The target was a C_GCAxxG_C_C family protein from a Myxococcales bacterium.

Target sequence: MGASSQRRIEVPVIRVATCGNVHVVHQLQVPDFEYAKAECAAFHRLAGQWGSASILMMFDKLLPLATPDVRAVYRHTVDNGPPINAWCGVVGGAMGMAASIATHIAAQVFSRQQVPMRVFRTIPQAAAWLTGTCETHCSDDELVAAATELRQS

Starting binder: SLIIGDLEDAKIQINVRYGEEDGEKYVEVKVYKEGKLKQYYYVDSDDAREIFELLVPMLAKFVEENKDEKMVLIVEE

Folding the sequences together gives this model.
């Protein structure tokens, strides 16, 4: 008789929402392999539905770099999946912003697909940039609301 | 300008620039692959100087770790 009734099974929670063709992510922890596969599958479904999709990703804190195997999952999605129209990050500090830029360069410099990218301090700034940079199937206000709700959940 | 890596043989070039125009502080990053602009980042922020000072060592480390890929980092102010 084990302690199975008291065991916490930590399953990566996919903190993802959609707003039109925008894949909204609240990245709380460094992704493991199963989380990365689930997140990429969710993006693939959204981008497949619309033909392409954009990404708004929110960070509350600096996260360590994912392992090479996990990064390869995301790189595969970028190289072989539906097109990504644009990516933006919402980060709260200078270290987070610098790390986000460096990480994204490192993840994409060997990729075949090049994606317009920016980082912002606030959700409204990121939403305004996304809706102004590429076709989105949601309004600025709808995107702000979806992202805000996800971040608070 | 500071140059990290070998400019003459570079297949990948990363330009990171700190600038101030009309009181606006910014960091601009351009990534070229075989002479073509492939990635572009722009951050205008009151703490752009701090972002720049944190970013440069991160990029320098990346370039050093990947020197077999013929990368160069050019740092501009």
């Amino acid at each position: 008789m084990g302690a199975s009734s008291q065991r916490r099974i930590e399953v990566p929670v996919i903190r993802v929402a959609t707003c039109g063709n925008v894949h909204v992510v609240h990245q709380l922890q460094v992704p493991d392999f199963e989380y990365a596969k689930a997140e990429c599958a969710a993006f693939h479904r959204l981008a497949g539905q619309w033909g392409s999709a954009s990404i708004l990703m929110m960070f509350d804190k600096l996260l360590p770099l994912a392992t090479p195997d996990v990064r390869a999952v995301y790189r595969h999605t970028v190289d072989n999946g539906p097109p990504i129209n644009a990516w933006c990050g919402v980060v709260g500090g200078a270290m987070g912003m610098a790390a986000s830029i460096a990480t994204h360069i490192a993840a994409q410099v060997f990729s075949r697909q090049q994606v317009p990218m920016r980082v912002f301090r606030t959700i409204p700034q990121a939403a305004a940039w996304l809706t102004g940079t590429c076709e989105t199937h949601c309004s600025d206000d709808e995107l702000v609301a979806a992202a805000t709700e996800l971040r608070q959940s | 300008s500071l140059i990290i890596g070998d400019l003459e043989d570079a297949k990948i070039q990363i330009n990171v620039r700190y600038g101030e125009e009309d009181g606006e502080k910014y960091v601009e990053v351009k990534v070229y692959k075989e002479g073509k602009l492939k990635q572009y980042y722009y951050v205008d922020s009151d703490d752009a100087r701090e972002i720049f000072e944190l970013l440069v060592p991160m990029l320098a480390k990346f370039v050093e770790e990947n020197k077999d890929e013929k990368m160069v980092l050019i740092v501009e102010e």

All structures and binding outcomes described here were predicted by computation, and none was measured.

## Candidate 1

Q39→L, Y41→I and V43→L on the binder's fourth strand, together with M58→Q on its helix, reduced predicted binding. The new strand residues reached target M117 and V119, but I41 lost the tyrosine's packing against target H104 and I105. Glutamine at 58 kept only target A102, where methionine had also covered A98 and A99. A polar amide may suit that alanine patch poorly, though its effect was not isolated. The starting design remained the baseline.

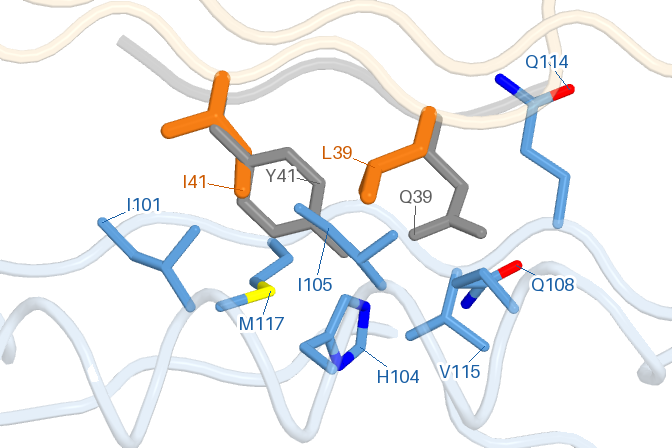
Q39→L and Y41→I near target I101, I105, Q108 and M117, with old side chains gray, new ones orange and target residues blue. In every panel, a dashed line is a polar contact in that particular model; only those that persist from model to model count as bonds in the text.

## Candidate 2

With E20→K, K33→N, Q39→S and Y41→I, predicted binding was essentially unchanged. Binder positions 20, 33 and 39 had little hold on the target before or after. I41 gave up target H104 but still lay against I101 and I105, so an aromatic ring seemed dispensable here. None of these substitutions was kept.

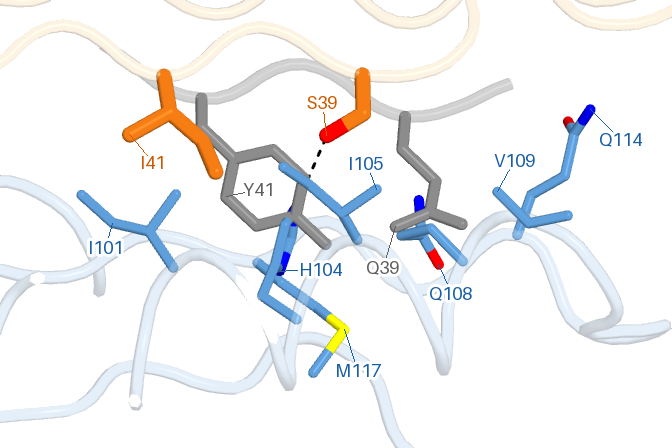
Y41→I and Q39→S beside target I101, H104, I105 and Q108.

## Candidate 3

Y41→R and D47→W made the modelled interaction stronger. On the binder helix, D47 had formed a salt bridge with target R121. Tryptophan instead packed against that arginine and spread over target G92, G93 and A94, whose minimal side chains leave room for a broad ring. R41 made no steady contact, while binder I14 and V29 gained packing with target I105. The tryptophan looked the likelier contributor, but the pair was tested together, and both entered the baseline.

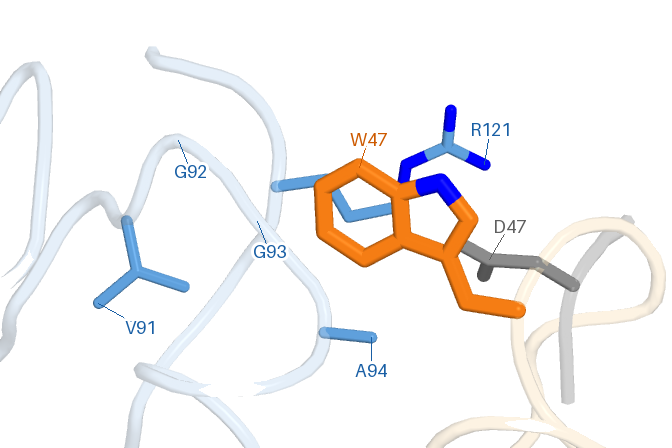
D47→W with target G92, G93, A94 and R121.

## Candidate 4

Predicted binding improved with D9→N, K33→I, E34→D and D44→E, and all four were carried forward. The contacts did not readily explain why. On the third strand, I33 lost the lysine's hydrogen bonds to target S111 and the V109 backbone. E44 lost a salt bridge to target R121, and binder loop positions 9 and 34 stayed out of contact. The visible gain was that binder R41 settled against target H104 and I105.

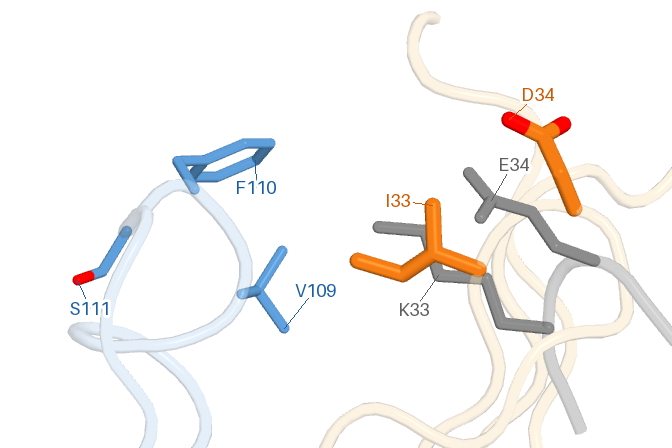
K33→I and E34→D near target V109, F110 and S111.

## Candidate 5

The candidate carrying I12→W and L54→K was far less likely to bind, by the model, and was discarded. Binder L54 had rested on target A94 and M95, while I12, on the second strand, only grazed target V109 and F110. The new complex could not be placed reliably. A charge against a nonpolar patch, or crowding by tryptophan, might have been responsible.

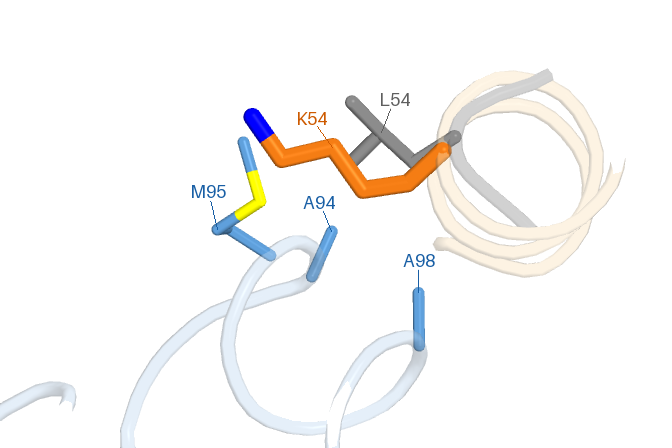
L54→K laid onto the baseline pose, beside target A94, M95 and A98.

## Candidate 6

E20→V and L54→N were predicted to stabilize the complex, and both joined the baseline. Binder position 20 still made no steady contact. At 54, asparagine traded the leucine's contacts with target A94 and M95 for L62 in a target loop, and binder I14 and V31 regained target I105. A short, neutral side chain may have let the helix seat differently.

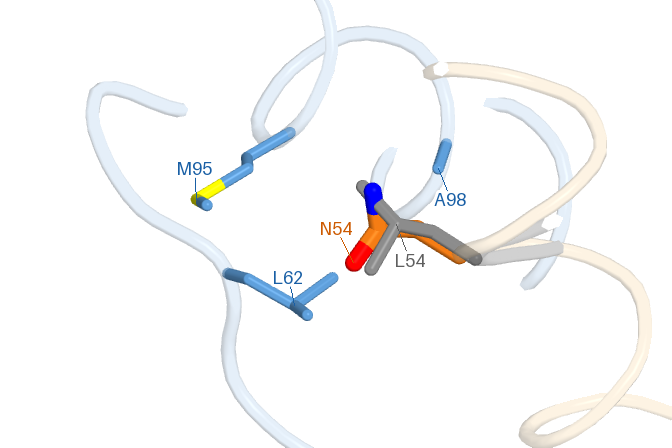
L54→N with target L62, M95 and A98, the old binder laid onto the new pose.

## Candidate 7

Two helix substitutions, E50→W and F62→W, sharply reduced predicted binding and were dropped. Binder F62 had nestled among target L65, R71, A106, V109 and F110, and binder E50 had touched target A94. No trustworthy pose emerged. The site around F62 may have been too tight for an indole, although the added bulk at 50 could also have mattered.

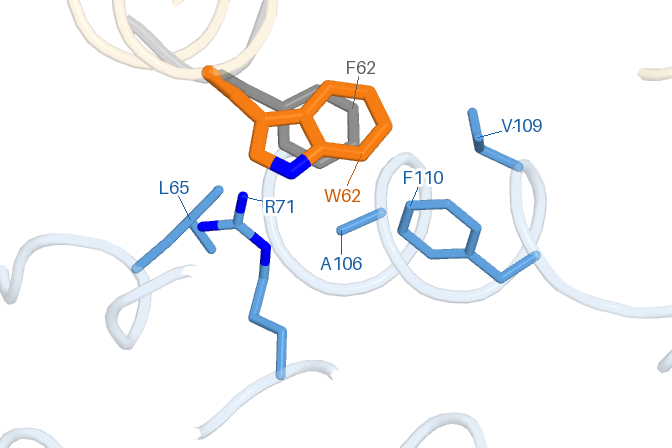
F62→W superimposed on the baseline pose, among target L65, R71, A106, V109 and F110.

## Candidate 8

After I51→M and E65→D, the modelled interaction was much weaker, so the baseline stood. Binder I51 had packed against target A94 and M97, and binder E65 had paired with target R71. The binder now docked differently, with M51 on target A107 and D65 paired with target R118. Losing the branched side chain or shortening the acid's reach may have undermined the original seating.

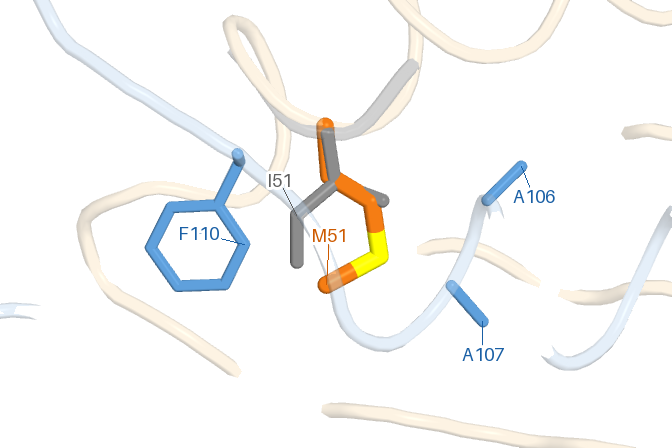
I51→M near target A106, A107 and F110, with the old binder laid onto the new pose.

## Candidate 9

M58→V and N66→E gave stronger predicted binding and were both retained. In the loop after the binder helix, N66 had only brushed target R71 and F110. Glutamate formed a salt bridge with the arginine and packed against the phenylalanine. The smaller V58 kept target L62 and L65 but released P64, A99 and A102, while binder N54 gained target M95. The new charge pair was a plausible source of the gain, though it was not tested alone.

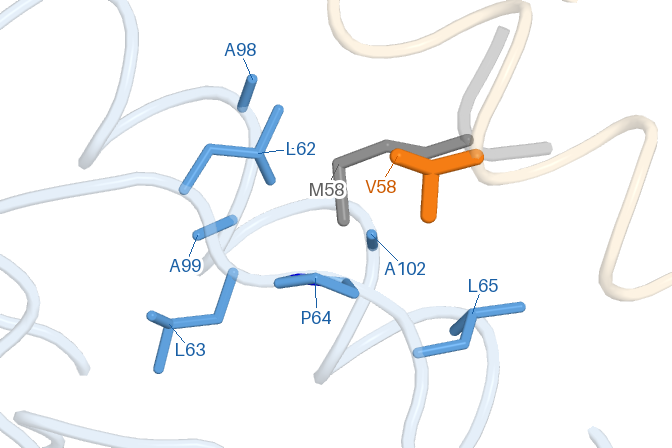
M58→V with target L62, P64, L65, A99 and A102.

## Candidate 10

W47→D with E69→Q was predicted to destabilize the complex substantially, and neither was kept. D47 retained target A94 but lost G93 and R121, without recovering the starting design's salt bridge. In the binder loop, neutral Q69 still touched target V109 but gave up the salt bridge to target R75. Releasing either arginine could have been costly.

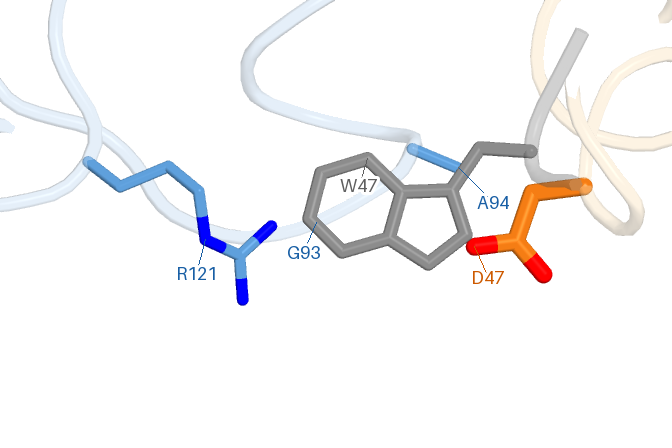
W47→D beside target G93, A94 and R121.

## Candidate 11

Pairing R41→I with W47→D also left predicted binding far weaker, and the baseline held. I41 preserved packing against target I101 but could not replace the arginine's hydrogen bond to target H104. D47 again touched only target A94. Since isoleucine at 41 had been tolerated in candidate 2, suspicion fell more on position 47, albeit in a different background.

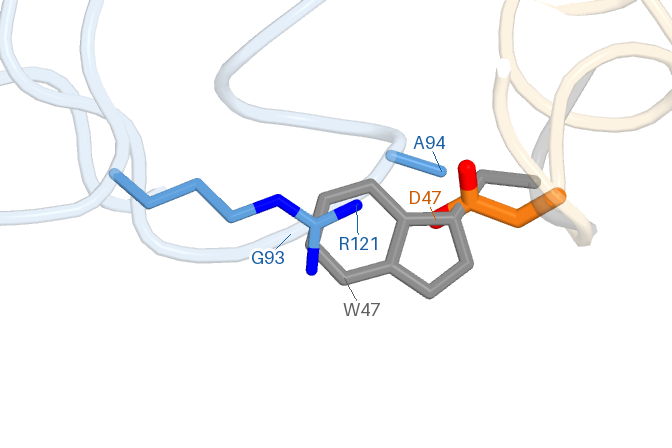
W47→D shown against target G93, A94 and R121.

## Candidate 12

Together, I33→N, W47→D, N54→L and K61→E made binding much less likely, by the model, and were rejected. The pose shifted. L54 returned to target A94 and M95, but neither it nor binder V58 held target L62. Binder positions 33 and 61 lost target Q108 and L65 respectively, and D47 scarcely reached target A94. With losses so widespread, no single substitution could be blamed.

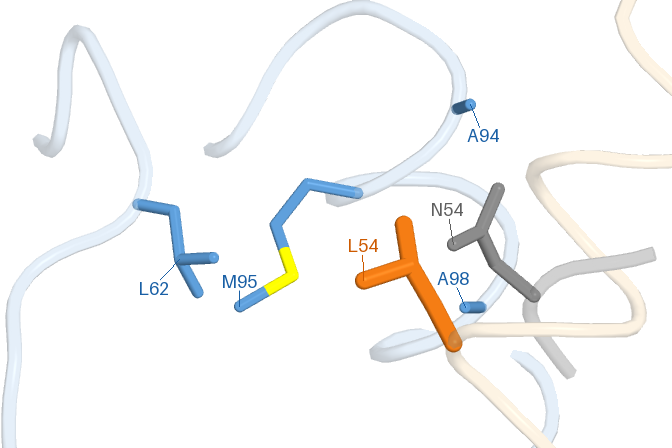
N54→L with target L62, A94, M95 and A98.

## Candidate 13

Predicted binding fell steeply with F62→N and E69→D, leaving the baseline in place. There was no dependable pose to inspect. A small polar asparagine would probably fill little of the phenylalanine's space beside target A106, V109 and F110, and the shorter acid at binder position 69 might struggle to reach target R75.

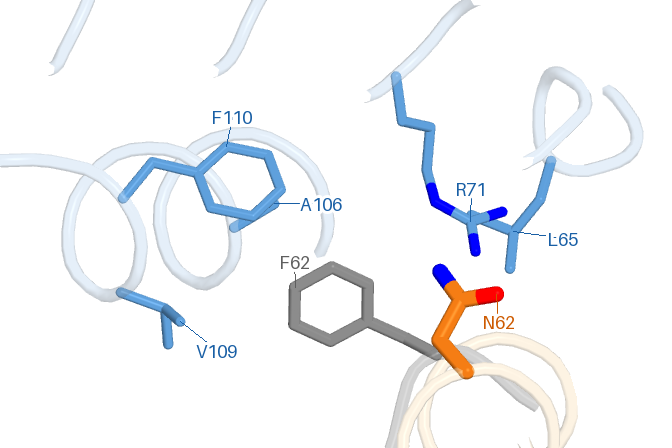
F62→N laid onto the baseline pose, among target L65, R71, A106, V109 and F110.

## Candidate 14

V31→I and E65→F greatly weakened the modelled interaction and were set aside. Again the binder could not be positioned with confidence. Phenylalanine at 65 removed a charge that had paired with target R71, while the extra carbon at 31 may have crowded the binder's third strand against target I105.

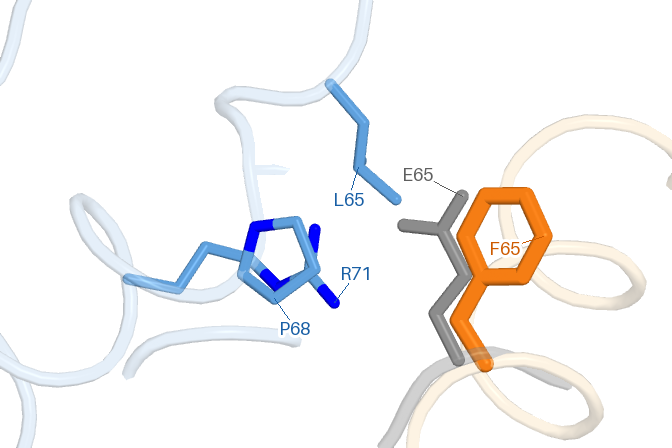
E65→F near target L65, P68 and R71.

## Candidate 15

Two reversions, W47→D and V58→M, left predicted binding about the same, and the baseline was kept. This time D47 did form its salt bridge with target R121, and M58 regained target A99 and A102 while holding L62 and L65. Tryptophan was therefore not indispensable. The restored charge pair or the methionine's wider packing may have supplied what candidates 10 to 12 lacked, or their other substitutions may have done the damage.

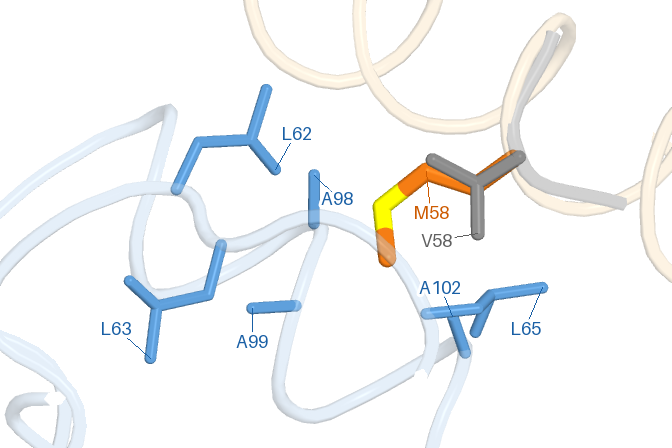
V58→M with target L62, L65, A99 and A102.

## Candidate 16

With I12→L and L59→F, predicted binding was greatly reduced, and neither was adopted. The local contacts offered little explanation: F59 touched target A102 and I105 just as leucine had, and L12 added target F110 to V109. Elsewhere, binder I14 lost target I105, and binder I33 and K38 lost target Q108. The larger ring may have nudged the sheet out of position.

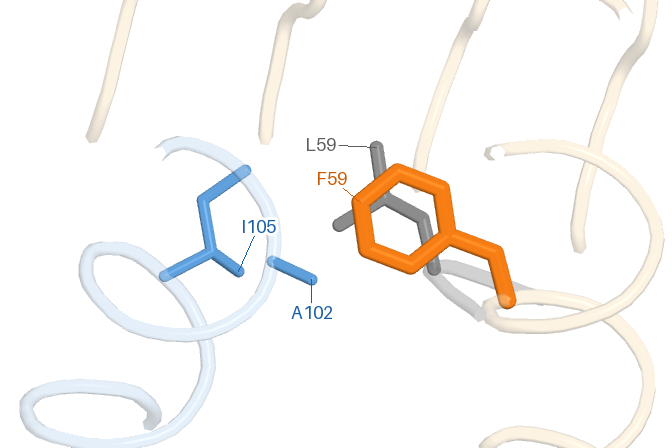
L59→F against target A102 and I105.

## The final design

Candidate 9 was the best overall, with far stronger predicted binding than the start and a confidently modelled interface. It carried D9→N, E20→V, K33→I, E34→D, Y41→R, D44→E, D47→W, L54→N, M58→V and N66→E.

Final binder: SLIIGDLENAKIQINVRYGVEDGEKYVEVKVYIDGKLKQYRYVESDWAREIFENLVPVLAKFVEEEKDEKMVLIVEE

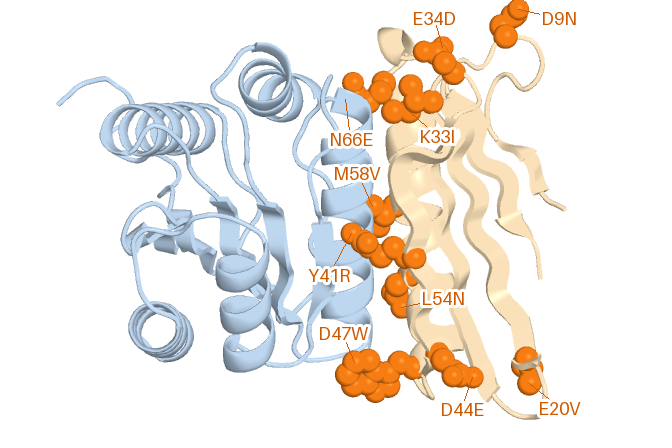
The final complex, with the target pale blue, the binder pale orange and side chains that differ from the start as orange spheres.

## What this target wants

The predictions favored a closely fitted hydrophobic face over the target helix running from A94 to F110. Aliphatic I51, L55 and L59 on the binder helix covered its alanine-rich surface, and binder I14, V29 and V31 converged on target I105 from the sheet. Binder F62 supplied an aromatic ring beside target A106, V109 and F110, while position 58 accepted valine or methionine.

Around that core, the predictions favored engaging the target's arginines. Binder glutamates at 65 and 66 paired with target R71, and another at 69 with target R75. Binder position 47 fared best when it reached target R121, whether through tryptophan packing or an aspartate salt bridge. The best design also had a small, neutral asparagine at 54 and an arginine at 41 that hydrogen-bonded to target H104.

Because substitutions always came in groups, the warnings are inferences. The predictions disfavored candidates that enlarged binder residues 12, 31, 59 or 62, replaced the branched I51, made 58 or 62 polar, put lysine at 54, or shortened or neutralized the glutamates at 65 and 69.